The target is a PilZ domain-containing protein from Deinococcus.

Target sequence: MLAMVLDQESQRFVVGVQAAYIEPSIELIGVRVELCAWSNLTLMAEVENQGHATVDQLPSELSDICEFEMQPNGSIRVAGFLRQAYGWCEMTFQNPKMAVEYCHENS

Starting minibinder: SDYDASYRLIVVLPGSEAEARAAIEDFADRLRRTARERGLAEHLLIEVRVRPSKRPGHPIGAADIYMELPKALAIMRALLPVFARFLREVRARD

Structure prediction before any mutation:
């Protein structure tokens, strides 16, 4: 399950993801990623009759994050499928700050 | 100039606050040693904290690693085995 919040006014993007295994016997659950204070954010999505185009706001939250790429120029690209339109969406954050948090819980 | 990436581990540790602090400090020292061996010590800062929880004998430890964003992947890949070992040690004592 993917939960996300994008607030362009405060320049804050938070997503919670299920974590992958570190080792076969150790499972990370509940990883939270935050990006903030970026210098620019470009949103691209499938737009009817225009194909993949720049948009001012996401039509819906993402249902899946398929790509998370940290680029040498200091940008981060997050891409996946939108929940409502099921179209491809790309978010490119220029010069963000990034925080990753993992809470280890014994069960 | 500034650290623009961070990773935070939050873990419930068994024992007193003093015992938990010793454990998290040892973990931090292992991280620092591994970073130094890999030539990464100048590109990161590690801070640890311990606080009580509502469950007696189960303090909460936190370890924060501050990094430069372009180096964050390389640093975390180098430190991942230390994380994995520490988490296994904590699970074994629970």
């Amino acid at each position: 399950m993917l939960a996300m919040v994008l607030d362009q006014e405060s320049q804050r993007f938070v997503v919670g993801v299920q974590a992958a295994y570190i080792e076969p016997s150790i499972e990370l659950i509940g990883v939270r990623v935050e990006l903030c204070a970026w210098s620019n954010l470009t949103l691209m999505a499938e737009v009817e009759n225009q194909g993949h185009a720049t948009v001012d706001q996401l039509p819906s939250e993402l249902s899946d994050i398929c790509e998370f790429e940290m680029q040498p120029n200091g940008s981060i690209r997050v891409a996946g499928f939108l929940r409502q339109a099921y179209g491809w969406c790309e978010m490119t954050f220029q010069n963000p700050k990034m925080a990753v948090e993992y809470c280890h819980e014994n069960s | 100039s500034d650290y623009d990436a961070s990773y935070r581990l939050i873990v419930v540790l068994p024992g007193s606050e003093a015992e938990a602090r010793a454990a998290i400090e040892d973990f931090a020292d292992r991280l620092r040693r591994t970073a130094r061996e890999r030539g990464l010590a100048e590109h990161l800062l590690i801070e640890v904290r311990v606080r009580p929880s509502k469950r007696p004998g189960h303090p909460i430890g936190a370890a924060d690693i501050y990094m430069e964003l372009p180096k964050a992947l390389a640093i975390m890949r180098a430190l991942l085995p230390v994380f994995a070992r520490f988490l296994r040690e904590v699970r074994a004592r629970d």

All structures and binding outcomes here come from a computer model, and none is measured.

## Mutant 1: positions 8 and 10

The swaps p.Arg8Trp and p.Ile10Met sit on the binder's first strand. The original residues hydrogen-bond, backbone to backbone, with target Val100, Tyr102 and His104. Both also rest against target Glu101, and Ile10 reaches target Cys103.

Predicted affinity falls sharply from the starting design, and the model cannot place the binder reliably. The new side chains may disturb the pairing of the strands, though either could be responsible.

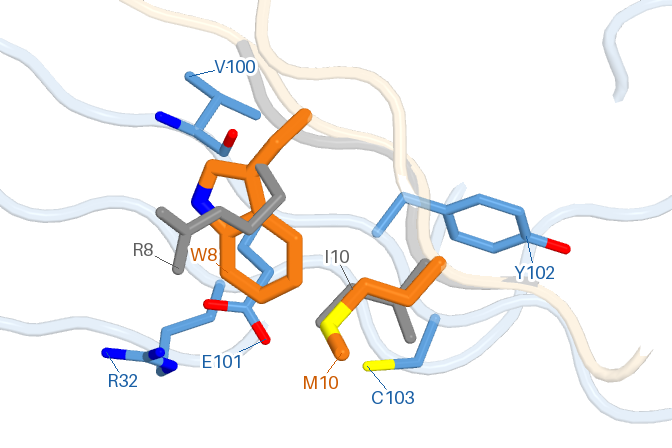
The swaps p.Arg8Trp and p.Ile10Met are overlaid on the earlier pose, with old side chains gray, new ones orange and target residues, including Glu101 and Cys103, blue. Only one of the repeated predictions is pictured each time, with dashes for its possible hydrogen bonds; only those that persist from model to model count as bonds in the text.

## Mutant 2: positions 5 and 91

Here p.Ala5Met enlarges a strand residue that touches target Met98, while p.Arg91His replaces an arginine on the binder's second helix that hydrogen-bonds to the backbone of target Ser25.

The result is a predicted loss, with no dependable structure of the complex. Histidine may be too short to reach that backbone, or methionine may crowd the strand.

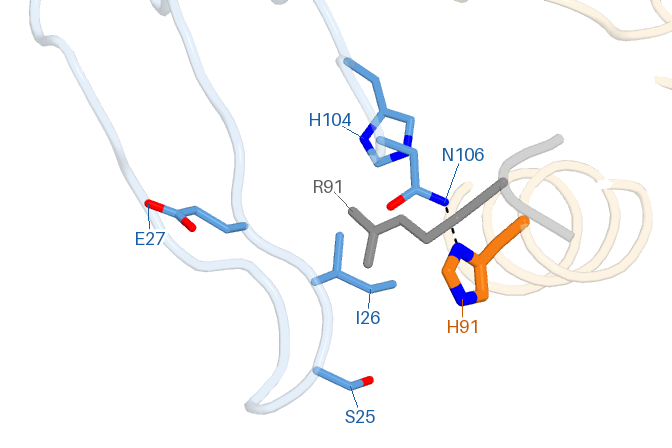
The swap p.Arg91His is shown near target Ser25, Ile26 and Glu27.

## Mutant 3: positions 6 and 94

This mutant pairs p.Ser6Glu with p.Asp94Gln. Binder Ser6 makes backbone hydrogen bonds with target Met98 and Val100, and Asp94, at the binder's tail, lies against target Asn106.

Predicted affinity falls, and the binding mode becomes uncertain. Glutamate can make the same backbone bonds as serine, so those contacts alone do not explain the loss.

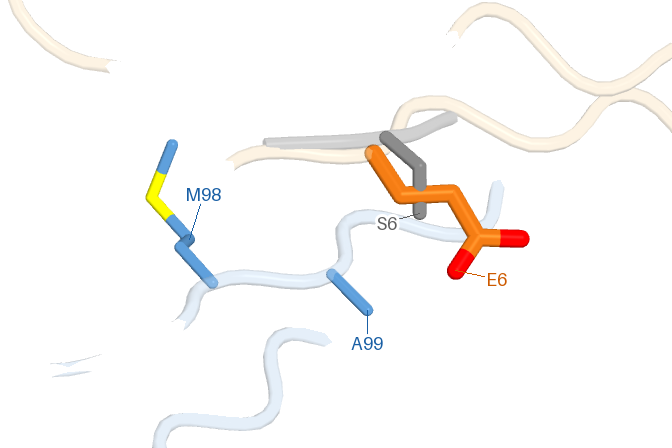
The swap p.Ser6Glu sits beside target Met98 and Ala99.

## Mutant 4: positions 4 and 69

Next come p.Asp4Leu and p.Leu69Glu. Binder Asp4 touches target Lys97 and pairs with the backbone of target Met98. On the second helix, binder Leu69 nestles among target Ile76, Pro96 and Met98.

A large predicted loss follows, leaving no trustworthy pose. Burying a charge in that hydrophobic patch is probably costly, and removing a negative charge beside the lysine may also hurt.

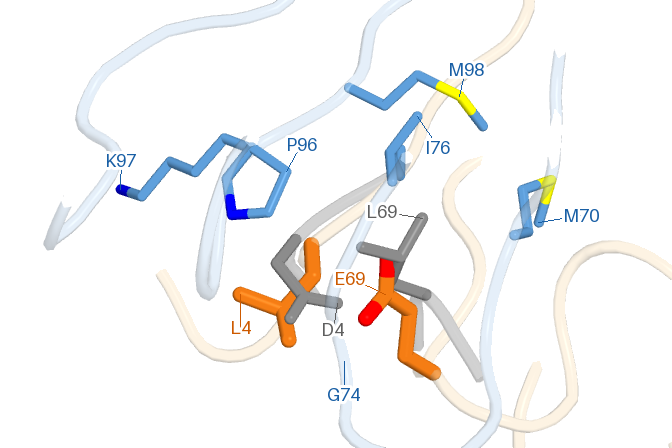
Overlaid on the earlier pose, p.Leu69Glu and p.Asp4Leu appear with target Ile76, Pro96, Lys97 and Met98.

## Mutant 5: positions 4 and 10

Both p.Asp4Glu and p.Ile10Leu are conservative. The first keeps an acid beside target Lys97, and the second keeps a hydrophobic side chain against target Glu101 and Cys103.

Predicted affinity drops steeply, and the model finds no convincing arrangement. Isoleucine branches close to the backbone, which suits a strand, so leucine may support the pairing less well. The longer acid could contribute too.

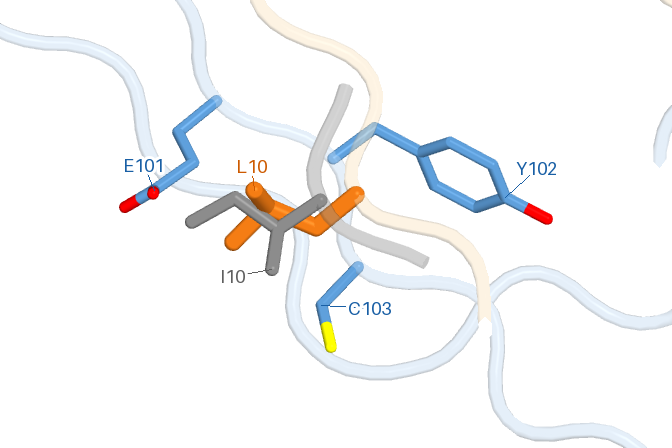
The swap p.Ile10Leu is drawn with target Glu101, Tyr102 and Cys103.

## Mutant 6: positions 4 and 84

With p.Asp4Tyr and p.Ala84Trp, aromatic residues replace the aspartate beside target Lys97 and a helix alanine that touches target Glu23.

The predicted loss is large, and the binder's placement is unclear. A plausible reading is that the helix lies too close to the target to fit tryptophan, although the strand swap is not ruled out.

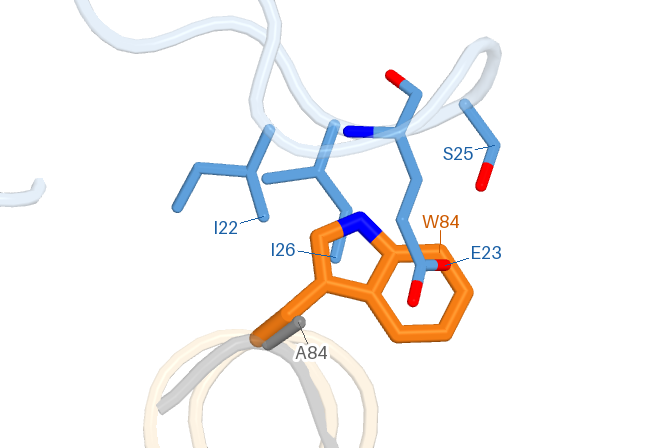
The swap p.Ala84Trp is superimposed on the earlier pose near target Ile22, Glu23 and Ile26.

## Mutant 7: positions 8 and 90

The swap p.Arg8Trp returns, now with p.Val90Leu. Binder Arg8 lies against target Glu101, whereas binder Val90 only grazes target Asn106.

Predicted affinity again falls a long way, with no reliable pose. Since both mutants carrying Trp8 fare badly, suspicion rests on trading a flexible, positive side chain for a bulky ring beside the glutamate.

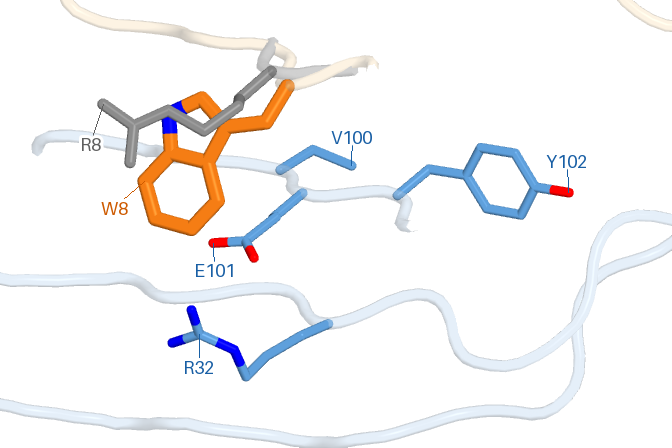
Laid onto the earlier pose, p.Arg8Trp appears near target Arg32 and Glu101.

## Mutant 8: positions 9 and 88

This mutant combines p.Leu9Asp and p.Arg88Lys. Binder Leu9 leans on target Tyr102, and binder Arg88 forms a salt bridge with target Glu23.

Predicted affinity is essentially unchanged, so the start remains the best design so far. Asp9 hydrogen-bonds to target His104, while Lys88 makes no lasting contact. The new bond may offset the lost contacts, or neither swap may matter much.

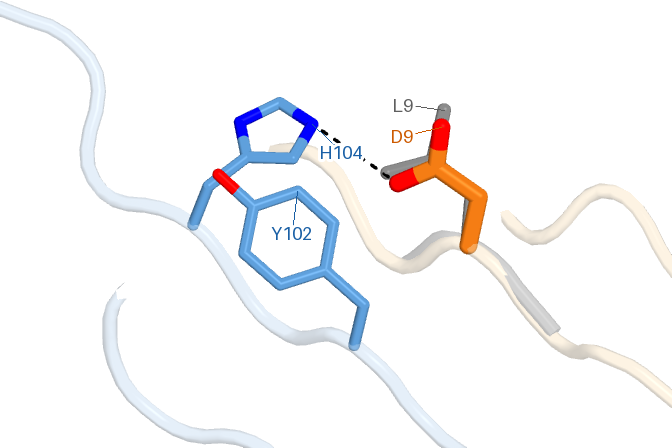
The swap p.Leu9Asp is shown with target Tyr102 and His104.

## Mutant 9: positions 73 and 88

Now p.Leu73Phe accompanies p.Arg88Lys. Both are on the binder's second helix, where Leu73 touches target Met70 and Arg88 pairs with target Glu23.

Predicted affinity rises, and both swaps carry forward. Phe73 spreads across target Phe68, Glu69, Ile76 and Met98, while Lys88 gives up the salt bridge and merely brushes target Ser25. The ring plausibly fills this mostly hydrophobic patch better, especially as Lys88 also appears in the previous, neutral mutant.

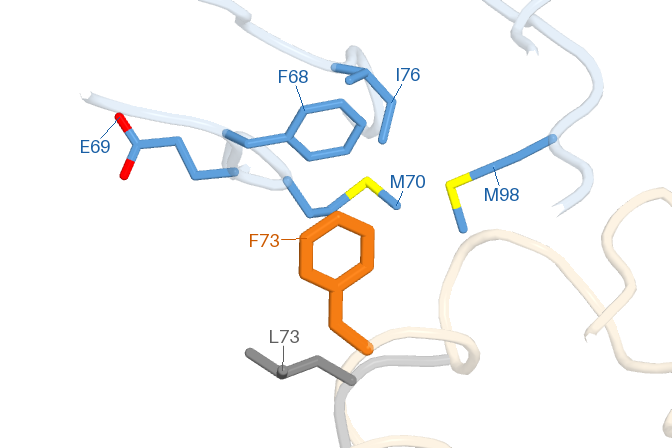
The swap p.Leu73Phe appears among target Phe68, Glu69, Met70, Ile76 and Met98.

## Mutant 10: positions 7 and 11

The strand receives p.Tyr7His and p.Val11Ala. In the best design so far, Tyr7 rests on target Val100 and Tyr102, and Val11 just reaches target His104.

The pair brings a predicted gain and is kept. His7 retains the tyrosine's contacts and adds a hydrogen bond to target Tyr102, while Ala11 still skims target His104. Elsewhere, binder Phe83 meets target Tyr102 and binder Ala5 leaves target Met98. The hydrogen bond may help, but neither swap is tested alone.

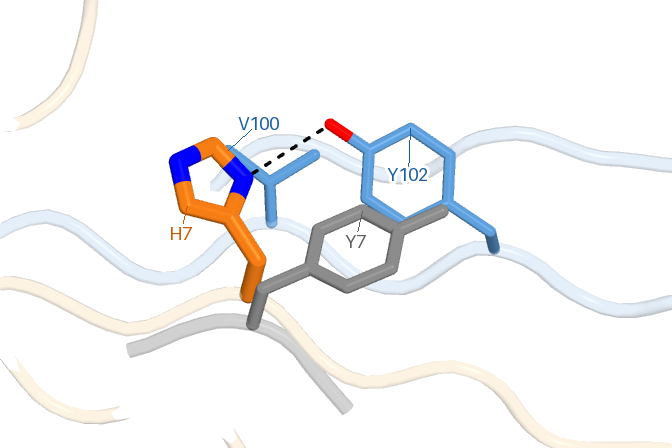
The swap p.Tyr7His sits beside target Val100 and Tyr102.

## Mutant 11: positions 7 and 12

Here p.His7Tyr restores tyrosine in place of the histidine bonded to target Tyr102, and p.Val12His replaces a strand valine that touches target Ser107.

Predicted affinity falls heavily, and the model loses confidence in the complex. Losing the hydrogen bond may matter, but earlier designs dock with Tyr7, which suggests that His12 contributes to the disruption.

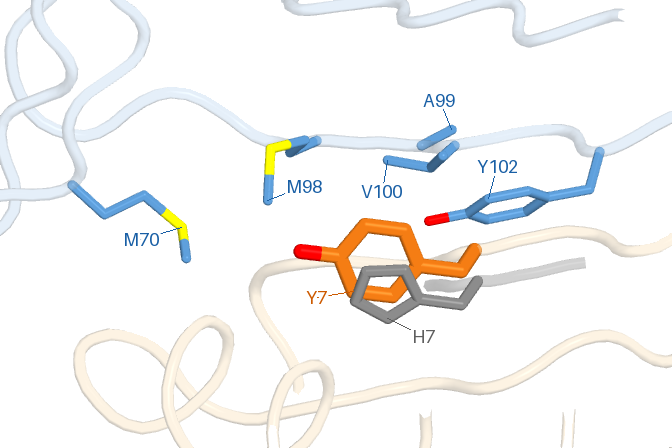
The swap p.His7Tyr is drawn near target Met98, Val100 and Tyr102.

## Mutant 12: positions 73 and 84

The helix swaps are p.Phe73Ile and p.Ala84Pro. Binder Phe73 covers the target patch around Phe68, Met70 and Ile76, and binder Ala84 sits against target Ile22 and Glu23.

There is a large predicted loss, and the binder shifts. Ile73 only grazes target Met70, and Pro84 holds no stable contact. Binder Arg8 loses a salt bridge to target Glu101, and binder Leu80 leaves target Ile22. Isoleucine probably underfills the patch, while proline may distort the helix.

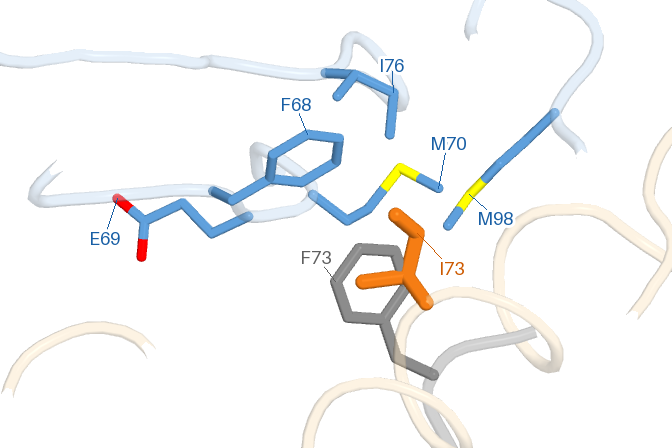
The swap p.Phe73Ile is shown with target Phe68, Met70 and Ile76.

## Mutant 13: positions 76 and 80

Midway along the same helix come p.Met76Val and p.Leu80Tyr. Binder Met76 contacts target Tyr102, and binder Leu80 contacts target Ile22.

Predicted affinity falls sharply. Val76 has no consistent partner, while Tyr80 still touches target Ile22. These modest changes hardly explain so large a loss, though valine is a poor helix former and tyrosine may fit awkwardly.

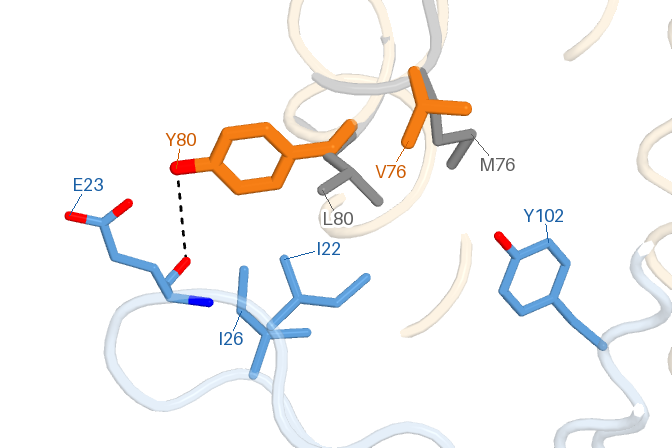
The swaps p.Leu80Tyr and p.Met76Val appear with target Ile22 and Tyr102.

## Mutant 14: positions 10 and 11

The swaps p.Ile10Tyr and p.Ala11Lys enlarge neighboring strand residues. Binder Ile10 touches target Glu101 and pairs with the backbone of target Tyr102 and His104, the latter also lightly touched by binder Ala11.

A steep predicted loss results, without a credible pose. Methionine, leucine and tyrosine at position 10 all accompany large losses, suggesting a preference for isoleucine's shape, though each comes with another swap.

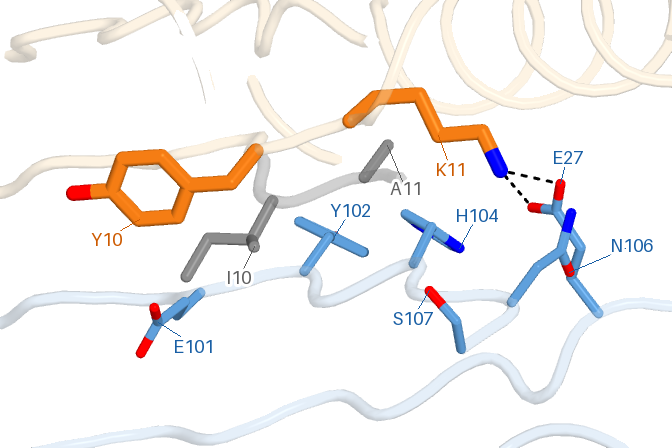
The swaps p.Ile10Tyr and p.Ala11Lys are drawn near target Glu101, Tyr102 and His104.

## Mutant 15: positions 76 and 88

In this mutant, p.Met76Ala trims the methionine touching target Tyr102, and p.Lys88Arg restores arginine where lysine now rests on target Ile26.

Predicted affinity rises, making this the best design so far. Arg88 keeps that contact and regains the salt bridge with target Glu23. Ala76 scarcely reaches target Tyr102, but binder Leu80 moves there from target Ile22 as binder Phe83 withdraws from the tyrosine. Binder Arg91 also regains its bond to target Ser25. The salt bridge and helix-friendly alanine may both help, and Met76 appears dispensable.

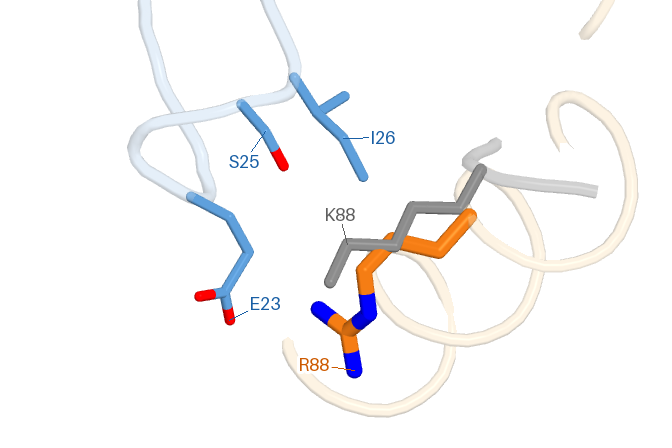
The swap p.Lys88Arg sits near target Glu23, Ser25 and Ile26.

## Mutant 16: positions 8 and 11

Back on the strand, p.Arg8Tyr replaces the arginine salt-bridged to target Glu101, and p.Ala11Leu enlarges the alanine that skims target His104.

The predicted loss is large, and no dependable complex emerges. Tyrosine, like tryptophan, cannot supply the positive charge, which is one likely cause. Leucine may add crowding.

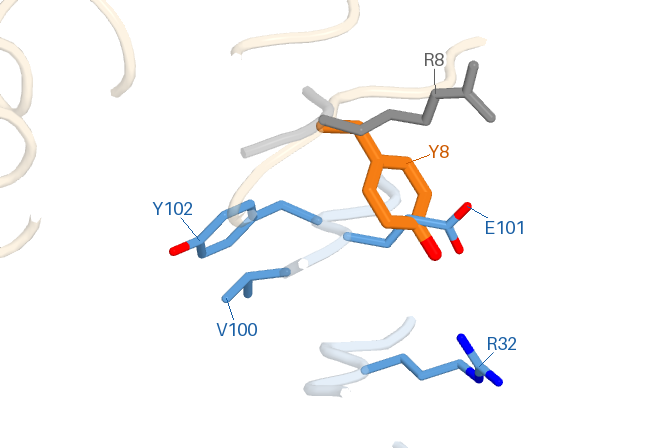
The swap p.Arg8Tyr is overlaid on the earlier pose beside target Arg32 and Glu101.

## Mutant 17: positions 8 and 91

The swaps p.Arg8Asn and p.Arg91Tyr replace the arginines that engage target Glu101 and the backbone of target Ser25, respectively.

Predicted affinity drops far below that of the best design so far. Asn8 keeps the backbone bonds and still touches target Glu101, but the salt bridge is gone. Tyr91 finds no steady partner, while binder Phe83 returns to target Tyr102. Strand pairing survives, so the loss probably reflects the polar contacts of one or both arginines.

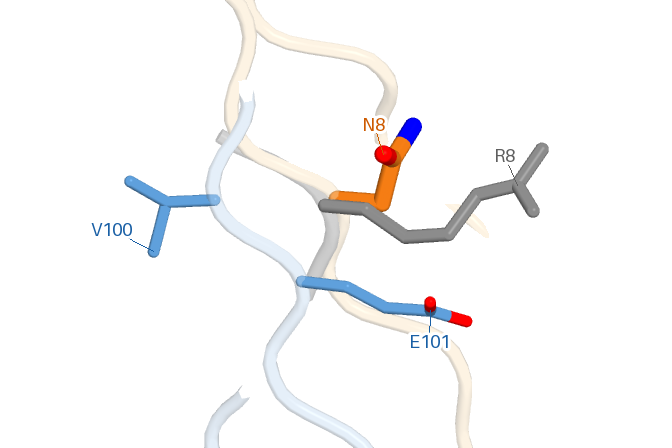
The swap p.Arg8Asn is shown with target Val100 and Glu101.

## Mutant 18: positions 69 and 87

Toward opposite ends of the second helix lie p.Leu69Asn and p.Leu87Tyr. Binder Leu69 fits among target Met70, Ile76, Pro96 and Met98, and binder Leu87 meets target Ile26 and His104.

This gives a large predicted loss and an uncertain pose. Asparagine, like glutamate earlier, is probably too polar for position 69, and tyrosine may be too bulky at 87.

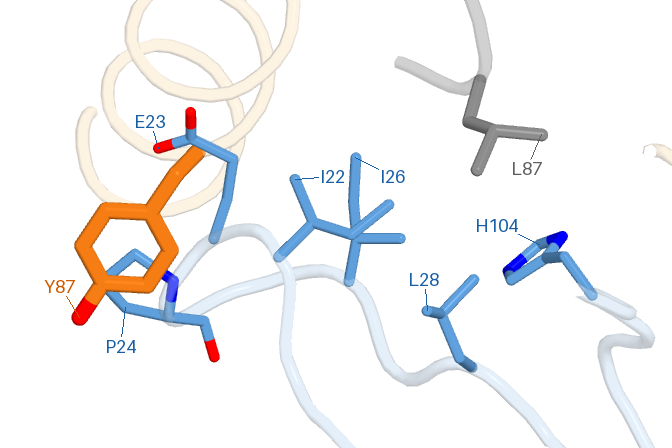
Superimposed on the earlier pose, p.Leu87Tyr appears near target Ile22, Ile26 and His104.

## What the predictions favor

The best design overall is mutant 15: SDYDASHRLIAVLPGSEAEARAAIEDFADRLRRTARERGLAEHLLIEVRVRPSKRPGHPIGAADIYMELPKAFAIARALLPVFARFLREVRARD

It carries p.Tyr7His, p.Val11Ala, p.Leu73Phe and p.Met76Ala, with Arg88 as in the start. Its interface is confidently modelled, and its predicted affinity is far above that of the starting design.

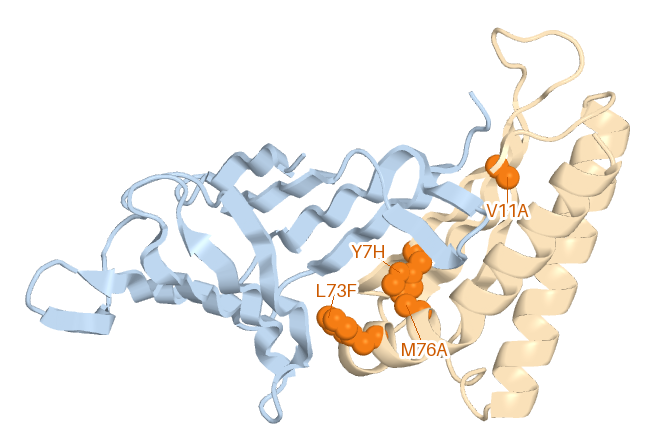
The final complex shows the target in pale blue, the binder in pale orange and side chains that differ from the start as orange spheres.

The predictions favor a binder strand, residues 4 to 10, that pairs with the target's backbone from Met98 to His104. Along it, they prefer histidine at 7 to hydrogen-bond with target Tyr102, arginine at 8 to pair with target Glu101, and isoleucine at 10.

On the second helix, they favor hydrophobic Leu69 and aromatic Phe73 against the patch around target Met70 and Ile76. Alanine suits binder positions 76 and 84, while Leu80, Phe83 and Leu87 cover target Tyr102, Ile22 and Ile26. Binder Arg88 and Arg91 add long polar links to target Glu23 and Ser25.

The changes to avoid appear to be polar residues at binder position 69, replacements for Arg8 or Ile10, loss of the ring at 73, and tryptophan or proline at 84. Because every mutant carries two swaps, these preferences for single positions remain inferences.